# Nanobody design against a Gp49-like protein

The target is a Gp49-like protein of the PF05973 family from Eubacteriales, and the sequence used may be one domain of it.

Target sequence: MYNIYFYKDKDGKEPVAEYIIGLSDKKDKDSRIKLNKIRDYIKVLSEYGTKAGEPYLKHLDGDIWELRPLRDRILFVGWKNGSFVLLHQFMKKTQKTPKREIEKAKRELSDLIERGMNYE

Starting nanobody: QVQLQESGGGLVQAGGSLRLSCAASAALSRFYDVGWYRQAPGKERAAAAAADSDGDTYAADSVKGRFTISRDNAKNTVYLQMNSLKPEDTAVYYCAAERYRGKFSFYWGQGTQVTVSS

Folding the sequences together gives this model.
């Protein structure tokens, strides 16, 4: 079993956590379905790691992976002590993940490495 | 570590009522979703009812109109009022809580048995 953490930027914001909370706040049926799917996919990652494979997740570039709940994409990396860090979310618009999203994830990973995060 | 302790289960006749309680060792306001799952013999654990941090509630179609969840943040307690009970409601009922901050966390209670006799 792997611990799953939410990346926290220099301003204390957690992009993935904020997205999930925003879905909960909308109160409509579609947002609840998205939230439930994201939760299920995070639990799959926690239980099986990257061995879960498609359709749950896919390797992208270098250390960057993506979870694929419905049309949401959540970029993540492996981390210390049997863990993963969820970096940020975007909505799928094309078959390939845009380079700008991968580059953003690389900047988030660099920030994570530089600051050395303690998640309790 | 967060602990959840269920109580209120037992044996009841069909058509009867039970009220389940779940005491939390941490403030309920720290959790975004709290709720109840149930597991009937030989079946997977399935969501029965949930309450979000704003107090809005959600129920599975199979229990809509019969089960009512409430959360009392002042008492750190989640309740499940179960009315018009059916033998199909026989299951172990688990309290659950989720947190979406820092570390993804999902906590279960130990479960309480509800048995509905015909």
């Amino acid at each position: 079993m792997y611990n799953i953490y939410f990346y926290k930027d220099k301003d204390g914001k957690e992009p993935v956590a904020e997205y999930i909370i925003g879905l909960s706040d909308k109160k409509d049926k579609d947002s609840r379905i998205k939230l439930n799917k994201i939760r299920d996919y995070i639990k799959v990652l926690s239980e099986y790691g990257t061995k879960a494979g498609e359709p749950y997740l896919k390797h992208l570039d270098g250390d960057i992976w993506e979870l694929r709940p419905l049309r949401d994409r959540i970029l993540f990396v492996g981390w210390k002590n049997g863990s993963f860090v969820l970096l940020h979310q975007f909505m799928k618009k094309t078959q390939k993940t845009p380079k700008r999203e991968i580059e953003k994830a690389k900047r988030e990973l660099s920030d994570l490495i530089e600051r050395g995060m303690n998640y309790e | 570590q967060v602990q959840l302790q269920e109580s209120g289960g037992g044996l009841v006749q069909a058509g009867g009522s039970l009220r389940l309680s779940c005491a939390a060792s941490a403030a309920l306001s720290r959790f975004y979703d709290v709720g109840w799952y149930r597991q009937a013999p030989g079946k997977e654990r399935a969501a029965a009812a949930a309450a979000d941090s704003d107090g809005d509630t959600y129920a599975a179609d199979s229990v809509k109109g019969r089960f009512t969840i409430s959360r009392d943040n002042a008492k750190n307690t989640v309740y499940l009022q179960m009315n018009s009970l059916k033998p199909e409601d026989t299951a172990v009922y688990y309290c659950a809580a989720e947190r979406y901050r820092g570390k993804f966390s999902f906590y279960w209670g130990q479960g309480t048995q509800v048995t509905v006799s015909s």

The site takes in a strand at the target's Asn3 to Phe6, helical surfaces from Ala17 to Asp25 and from Lys29 to Lys43, and nearby loops. Residues are numbered sequentially along each chain, not by an antibody scheme. Nothing here is measured: all structures and effects on binding are model predictions. Each trial mutates the working design, the best nanobody so far, and is compared with it.

## CDR3 and its CDR2 neighbors

Trial 1 puts serine in place of Asp52, tryptophan in place of Tyr100 and arginine in place of Lys103. Predicted affinity increases, and all three enter the working design. Tyr100 lay against the target's Phe6 and Ile20, whereas the larger tryptophan reaches Ile20, Ile21, Leu35 and Arg39, a mostly hydrophobic surface suited to its ring. Ser52 gives up a salt bridge to the target's Lys27, and Arg103 keeps the lysine's contacts with Asn3 and Tyr5. The tryptophan is a plausible source of the gain, but it is not tested alone.

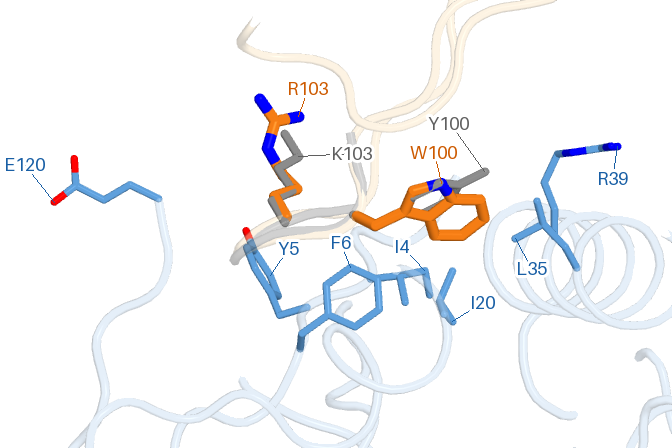
Tryptophan in place of Tyr100 and arginine in place of Lys103 near target Tyr5, Ile20 and Leu35, with old side chains gray, new ones orange and target residues blue. Throughout, dashed lines are the polar contacts of just the one model drawn; the text follows the consensus of the predictions, so the two can differ.

Trial 2, isoleucine in place of Arg101, is predicted to weaken binding greatly, and the model cannot place the nanobody reliably. The arginine rests on the target's Ile21, and in the starting design it also pairs with Glu18. A short, branched hydrocarbon may lack the reach and charge this spot calls for.

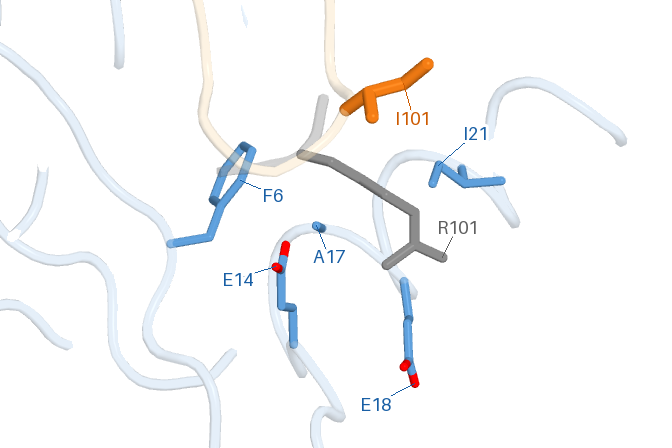
Isoleucine in place of Arg101, with target Glu14, Glu18 and Ile21.

With glycine in place of Arg103, trial 3 ranks far lower and yields no dependable complex. The arginine lies along the target's Asn3 and Tyr5. Glycine removes that side chain and may also make CDR3 too flexible beside the target's strand.

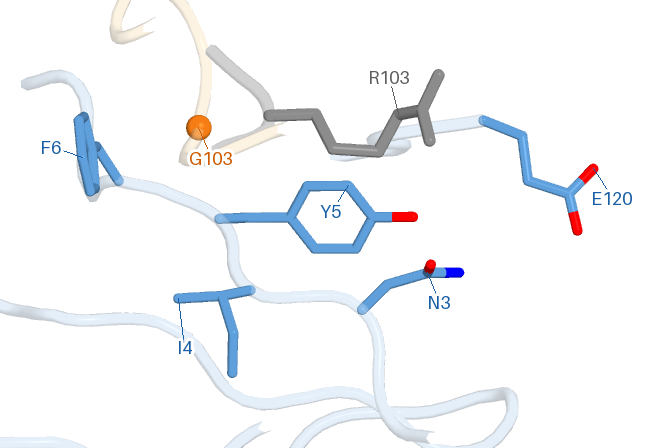
Glycine in place of Arg103, with target Asn3 to Phe6.

Trial 4 introduces serine in place of Asp54, which is computed to be favorable and is carried forward. The aspartate pressed against the target's Asp25, bringing negative charges together. Serine hydrogen bonds to that same residue, so a likely repulsion becomes an attraction. The binder's Trp100 also gains the target's Phe6 and Ser24 while leaving Arg39.

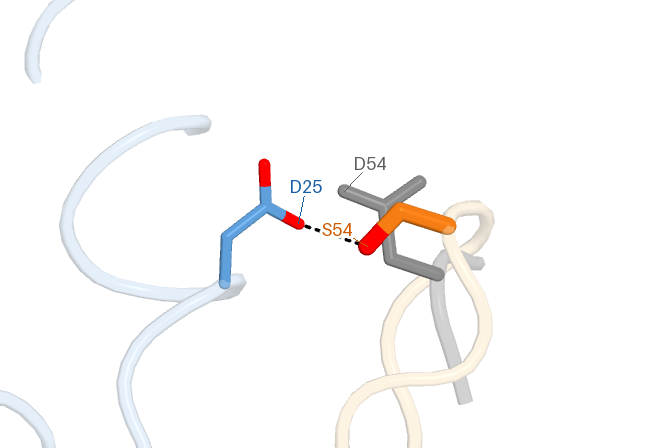
Serine in place of Asp54, with target Asp25.

Trial 5 combines glutamine in place of Thr57, glutamate in place of Trp100 and histidine in place of Arg103. Predicted affinity decreases sharply, and the binding geometry is left uncertain. Thr57 only grazed the target's Lys27, while Arg103 contacted Asn3 and Tyr5. The likeliest cause is the charge introduced where Trp100 covered the target's Phe6, Ile20, Ile21 and Leu35, though the mutations cannot be separated.

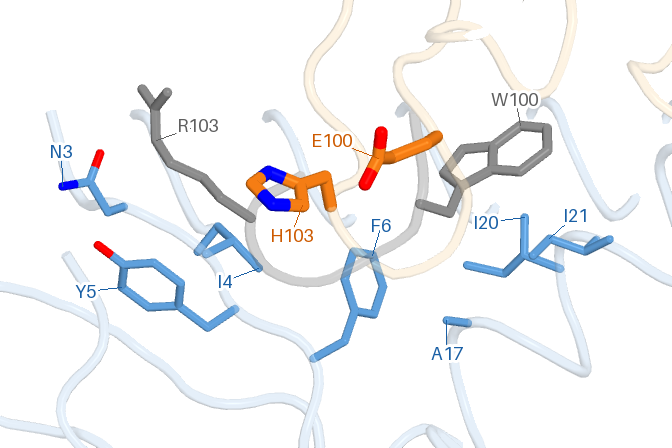
Histidine in place of Arg103 and glutamate in place of Trp100, laid onto the earlier pose, with target Tyr5, Phe6, Ile20 and Ile21.

## The surface around the target's Asp25

In trial 6, asparagine in place of Asp56 is predicted to strengthen binding greatly, and the variant becomes the working design. Asp56 also sat close to the target's Asp25. Asparagine has nearly the same shape, but it is neutral and can donate hydrogen bonds, here to the backbone of the target's Asp25 and Lys26, while resting on Lys27. Elsewhere, the binder's Ser52 gains a bond to the target's Ser24 backbone, and the binder's Asp33 trades a bond with Ser24 for a salt bridge to Arg39. Relieving the repulsion seems to let CDR2 settle.

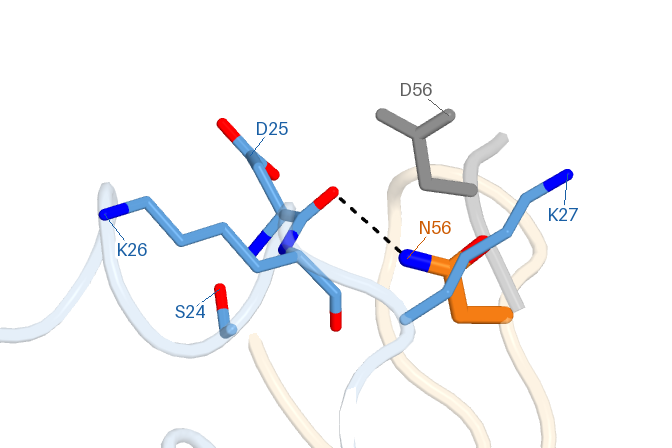
Asparagine in place of Asp56, with target Ser24 to Lys27.

Trial 7 places arginine in place of Tyr32, in CDR1, and ranks much lower. The arginine keeps the tyrosine's contact with the target's Ile21 and adds a salt bridge to Asp25. However, the binder's Ser52 loses the target's Ser24, and its Asp33 loses Arg39. An exposed ion pair apparently does not repay the disturbance to its neighbors.

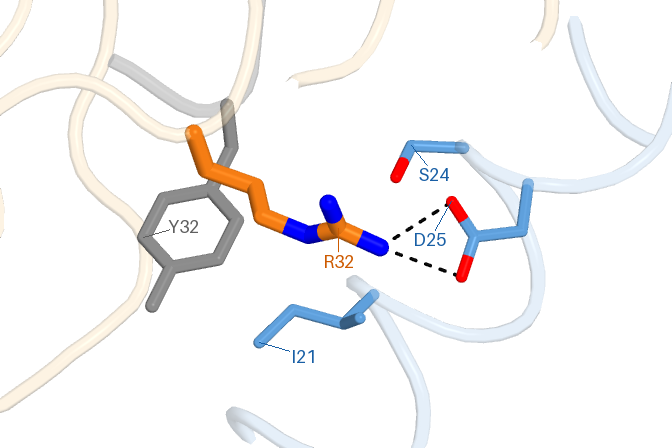
Arginine in place of Tyr32, with target Ile21, Ser24 and Asp25.

Trial 8 has aspartate in place of Ser52, tryptophan in place of Tyr58 and asparagine in place of Phe106. The set is computed to be highly unfavorable, with no trustworthy docking. Ser52 and Tyr58 both bonded to the target's backbone at Ser24, and Phe106 lay across the target's Arg39 and Lys43. Both hydroxyls and the phenyl ring go at once, and any of these losses could matter.

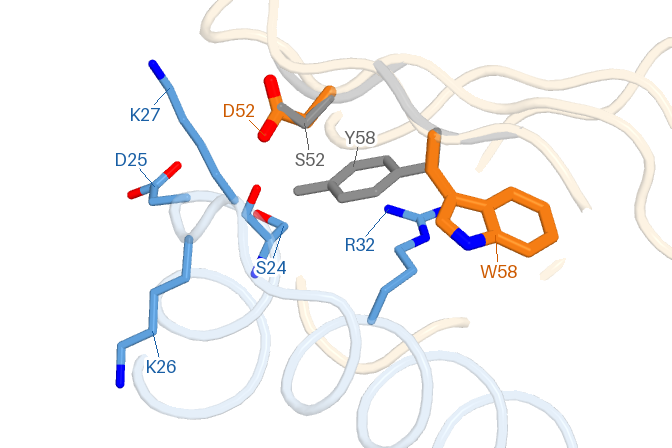
Tryptophan in place of Tyr58 and aspartate in place of Ser52, laid onto the earlier pose, with target Ser24 to Lys27 and Arg32.

## The target's strand and the adjoining helices

Trial 9 uses arginine in place of Tyr32, lysine in place of Tyr58 and leucine in place of Phe104. Predicted affinity falls steeply, and no reliable arrangement emerges. Aromatic rings are removed from the target's Ile21, from Arg32 and from the patch formed by Ile4, Phe6, Ile42 and Lys43. Since Arg32 in the binder is already unfavorable alone, this says little about the other two mutations.

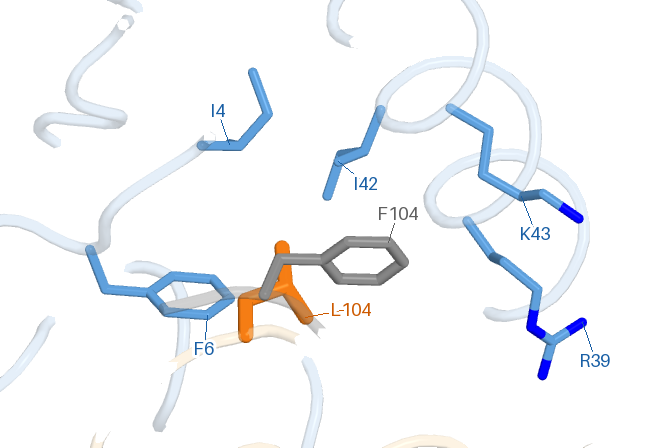
Leucine in place of Phe104, laid onto the earlier pose, with target Ile4, Phe6, Ile42 and Lys43.

Leucine in place of Tyr32, phenylalanine in place of Glu98 and asparagine in place of Arg103 make up trial 10, which ranks far lower. The new side chains still touch the target's Ile21, Arg39 and Tyr5, respectively. Yet Arg39 loses its salt bridges to the binder's positions 98 and 33, which may leave its charge poorly compensated.

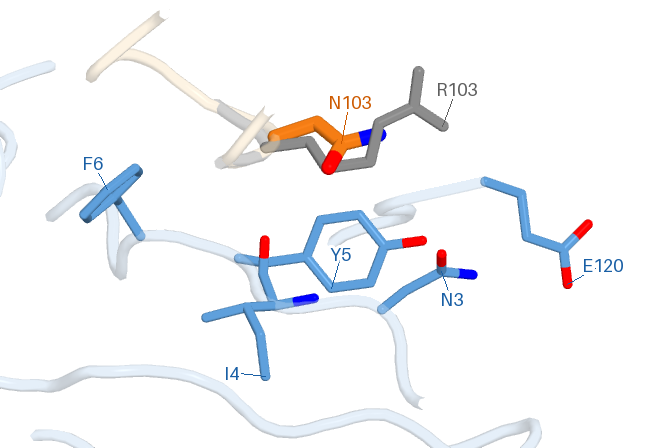
Asparagine in place of Arg103, with target Asn3 to Phe6.

Proline in place of Phe104, in trial 11, is predicted to weaken binding severely and leaves the complex unresolved. Phe104 pairs its backbone with the target's Ile4 and sets its ring among Ile4, Phe6, Ile42 and Lys43. Proline has neither a backbone NH nor an aromatic ring, so it probably undermines both roles.

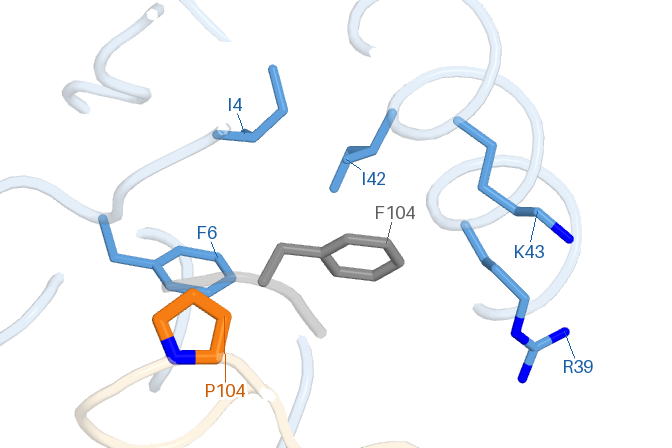
Proline in place of Phe104, laid onto the earlier pose, with target Ile4, Phe6, Ile42 and Lys43.

Trial 12 brings lysine in place of Tyr32, threonine in place of Glu98 and threonine in place of Gly102, and predicted affinity decreases greatly. The binder's Lys32 forms a salt bridge with the target's Asp25. Thr102 keeps the glycine's backbone bonds to the target's Phe6 and Glu14 and adds a side-chain bond to Glu14. These gains appear to be outweighed, as Thr98 cannot pair with the target's Arg39 and CDR2 loses backbone bonds to Ser24 and Lys26.

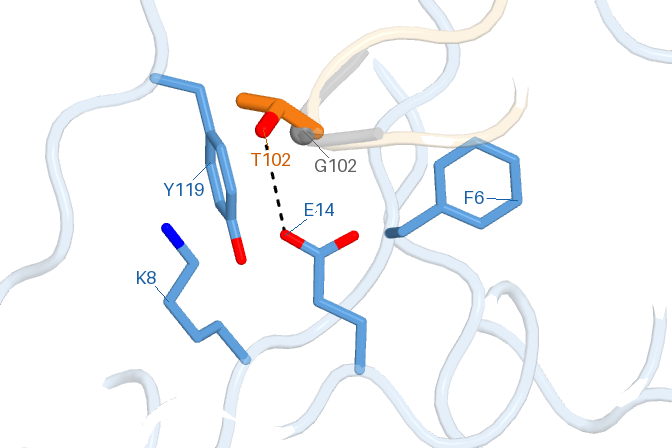
Threonine in place of Gly102, with target Phe6, Lys8 and Glu14.

In trial 13, histidine in place of Phe106 is computed to be unfavorable, though less drastically. Phenylalanine lies against the long side chains of the target's Arg39 and Lys43, which histidine only skims. The smaller, more polar ring probably covers them less well. Some CDR2 contacts also fade, for no evident reason.

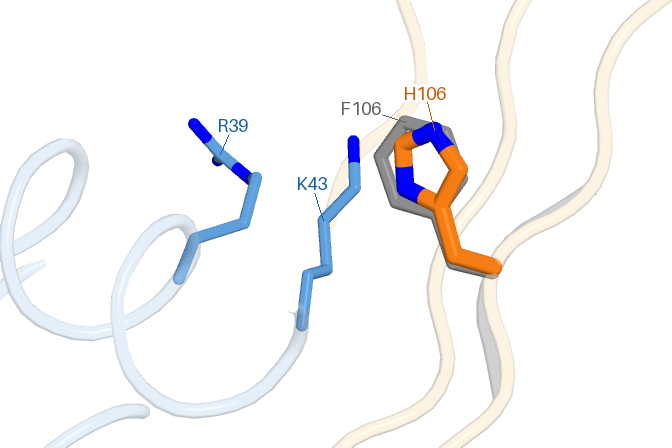
Histidine in place of Phe106, with target Arg39 and Lys43.

## CDR2 and the target's Ser24 to Lys27

Trial 14 sets glycine in place of Ser54, aspartate in place of Asn56 and lysine in place of Arg103, and ranks much lower. Glycine forfeits the hydrogen bond to the target's Asp25, and aspartate brings back a like charge while losing the asparagine's backbone bonds. Lys103 still lies on the target's Tyr5. Given trial 6, position 56 probably accounts for much of the drop.

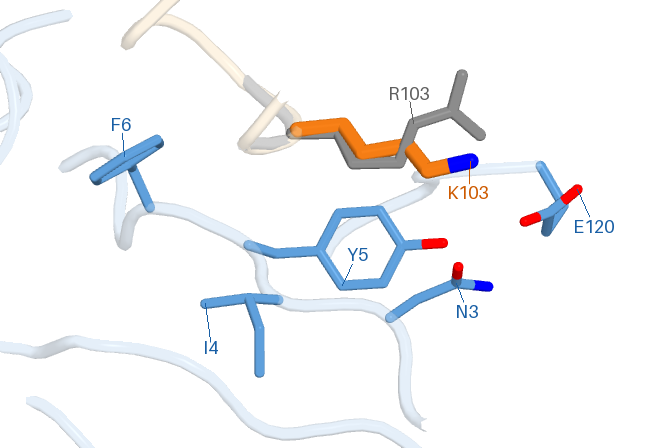
Lysine in place of Arg103, with target Asn3 to Phe6.

With aspartate in place of Ser54 alone, trial 15 shows a large decrease in predicted affinity. The bond to the target's Asp25 gives way to a close approach of negative charges, and the binder's Ser52 comes off the target's Ser24. This mirrors trial 4 and supports charge repulsion as the explanation.

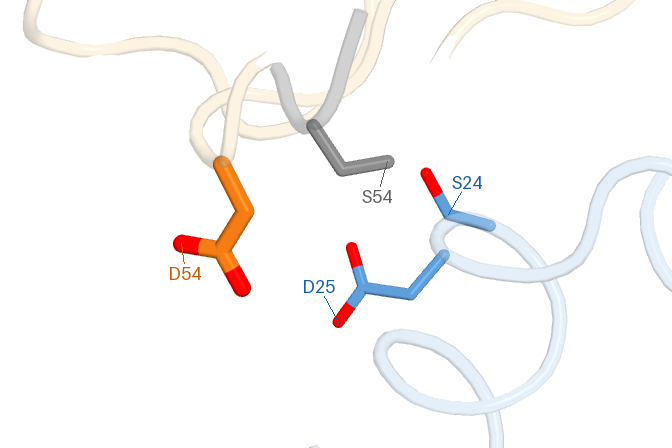
Aspartate in place of Ser54, with target Ser24 and Asp25.

Trial 16, with lysine in place of Ser52, valine in place of Tyr58 and serine in place of Gly102, is computed to be strongly unfavorable. Lys52 still bonds to the target's Ser24, and Ser102 retains the glycine's backbone bonds. Valine, however, loses the tyrosine's contacts with the target's Ser24, Lys26 and Arg32. The nanobody shifts, and its Asp33 parts from the target's Arg32 and Arg39. No single mutation can be blamed.

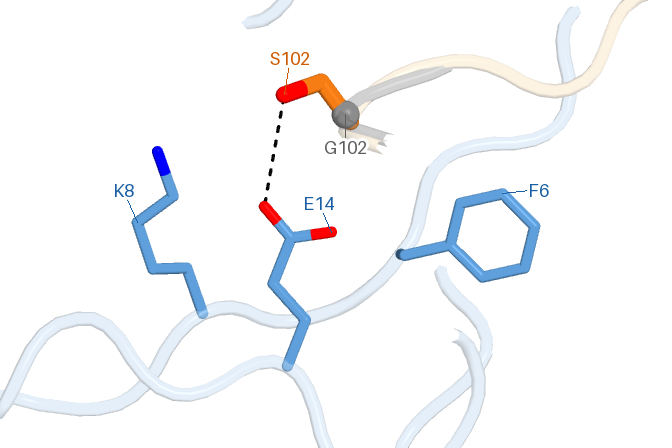
Serine in place of Gly102, with target Phe6, Lys8 and Glu14.

Trial 17 tests glycine in place of Tyr58 and is predicted to weaken binding substantially. The tyrosine bonds to the target's backbone at Ser24 and Lys26 and lies against Arg32, whereas glycine makes no lasting contact. The binder's Ser52, Ser54 and Asn56 lose contacts too, suggesting that Tyr58 braces the loop.

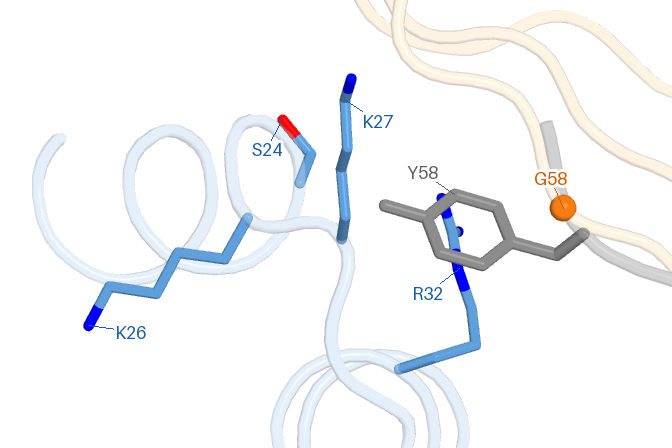
Glycine in place of Tyr58, with target Ser24, Lys26, Lys27 and Arg32.

Leucine in place of Tyr58, in trial 18, ranks far lower. It keeps contact with the target's Arg32 but cannot form the hydrogen bonds, and the binder's Ser52 and Ser54 again lose contacts. Hydrophobic bulk seems insufficient here, which points to the tyrosine's hydroxyl and perhaps the ring that positions it.

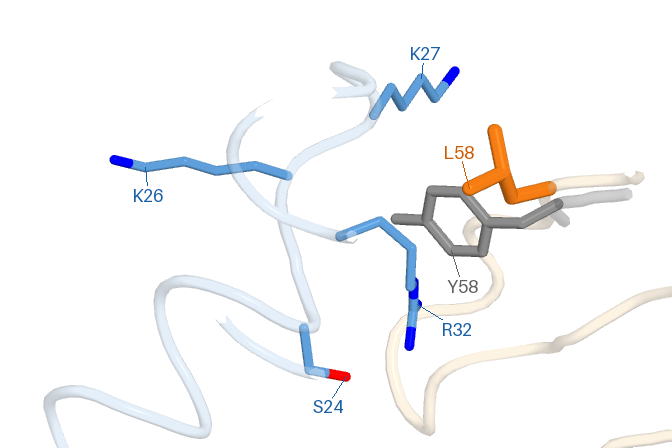
Leucine in place of Tyr58, with target Ser24, Lys26, Lys27 and Arg32.

## What the target wants

The best design overall comes from trial 6 and carries Ser52, Ser54, Asn56, Trp100 and Arg103. It ranks far above the starting nanobody, and its interface is modelled with confidence.

Final nanobody: QVQLQESGGGLVQAGGSLRLSCAASAALSRFYDVGWYRQAPGKERAAAAAASSSGNTYAADSVKGRFTISRDNAKNTVYLQMNSLKPEDTAVYYCAAERWRGRFSFYWGQGTQVTVSS

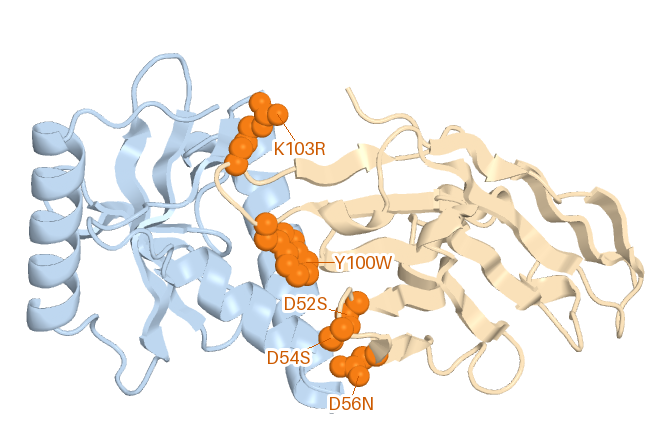
The final complex, with the target pale blue, the binder pale orange and side chains that differ from the start as orange spheres.

Around the target's Ser24 to Lys27, the predictions favor neutral hydrogen-bond donors: the binder's Ser54, Asn56 and Tyr58, with Ser52 less firmly established. Aspartate at 54 or 56 is disfavored despite the nearby Lys27, apparently because the target's Asp25 matters more. A positive charge at binder position 32 does not help, even when it pairs with Asp25, and tyrosine remains preferred there.

In CDR3, the predictions favor Trp100 on the patch around the target's Ile20 and Leu35, Phe104 near Ile4 and Ile42, and Phe106 across Arg39 and Lys43. Gly102 and Phe104 pair with the target's strand, flanked by Arg101 at the target's Glu18 and Arg103 on its Tyr5. Acidic side chains appear best placed at the binder's Asp33 and Glu98, which meet the target's Arg39, although neither is tested alone.

The predictions argue against isoleucine at 101, glycine at 103, proline at 104, histidine at 106 and small or aliphatic residues at 58, and against any new contact that costs CDR2 its hydrogen bonds.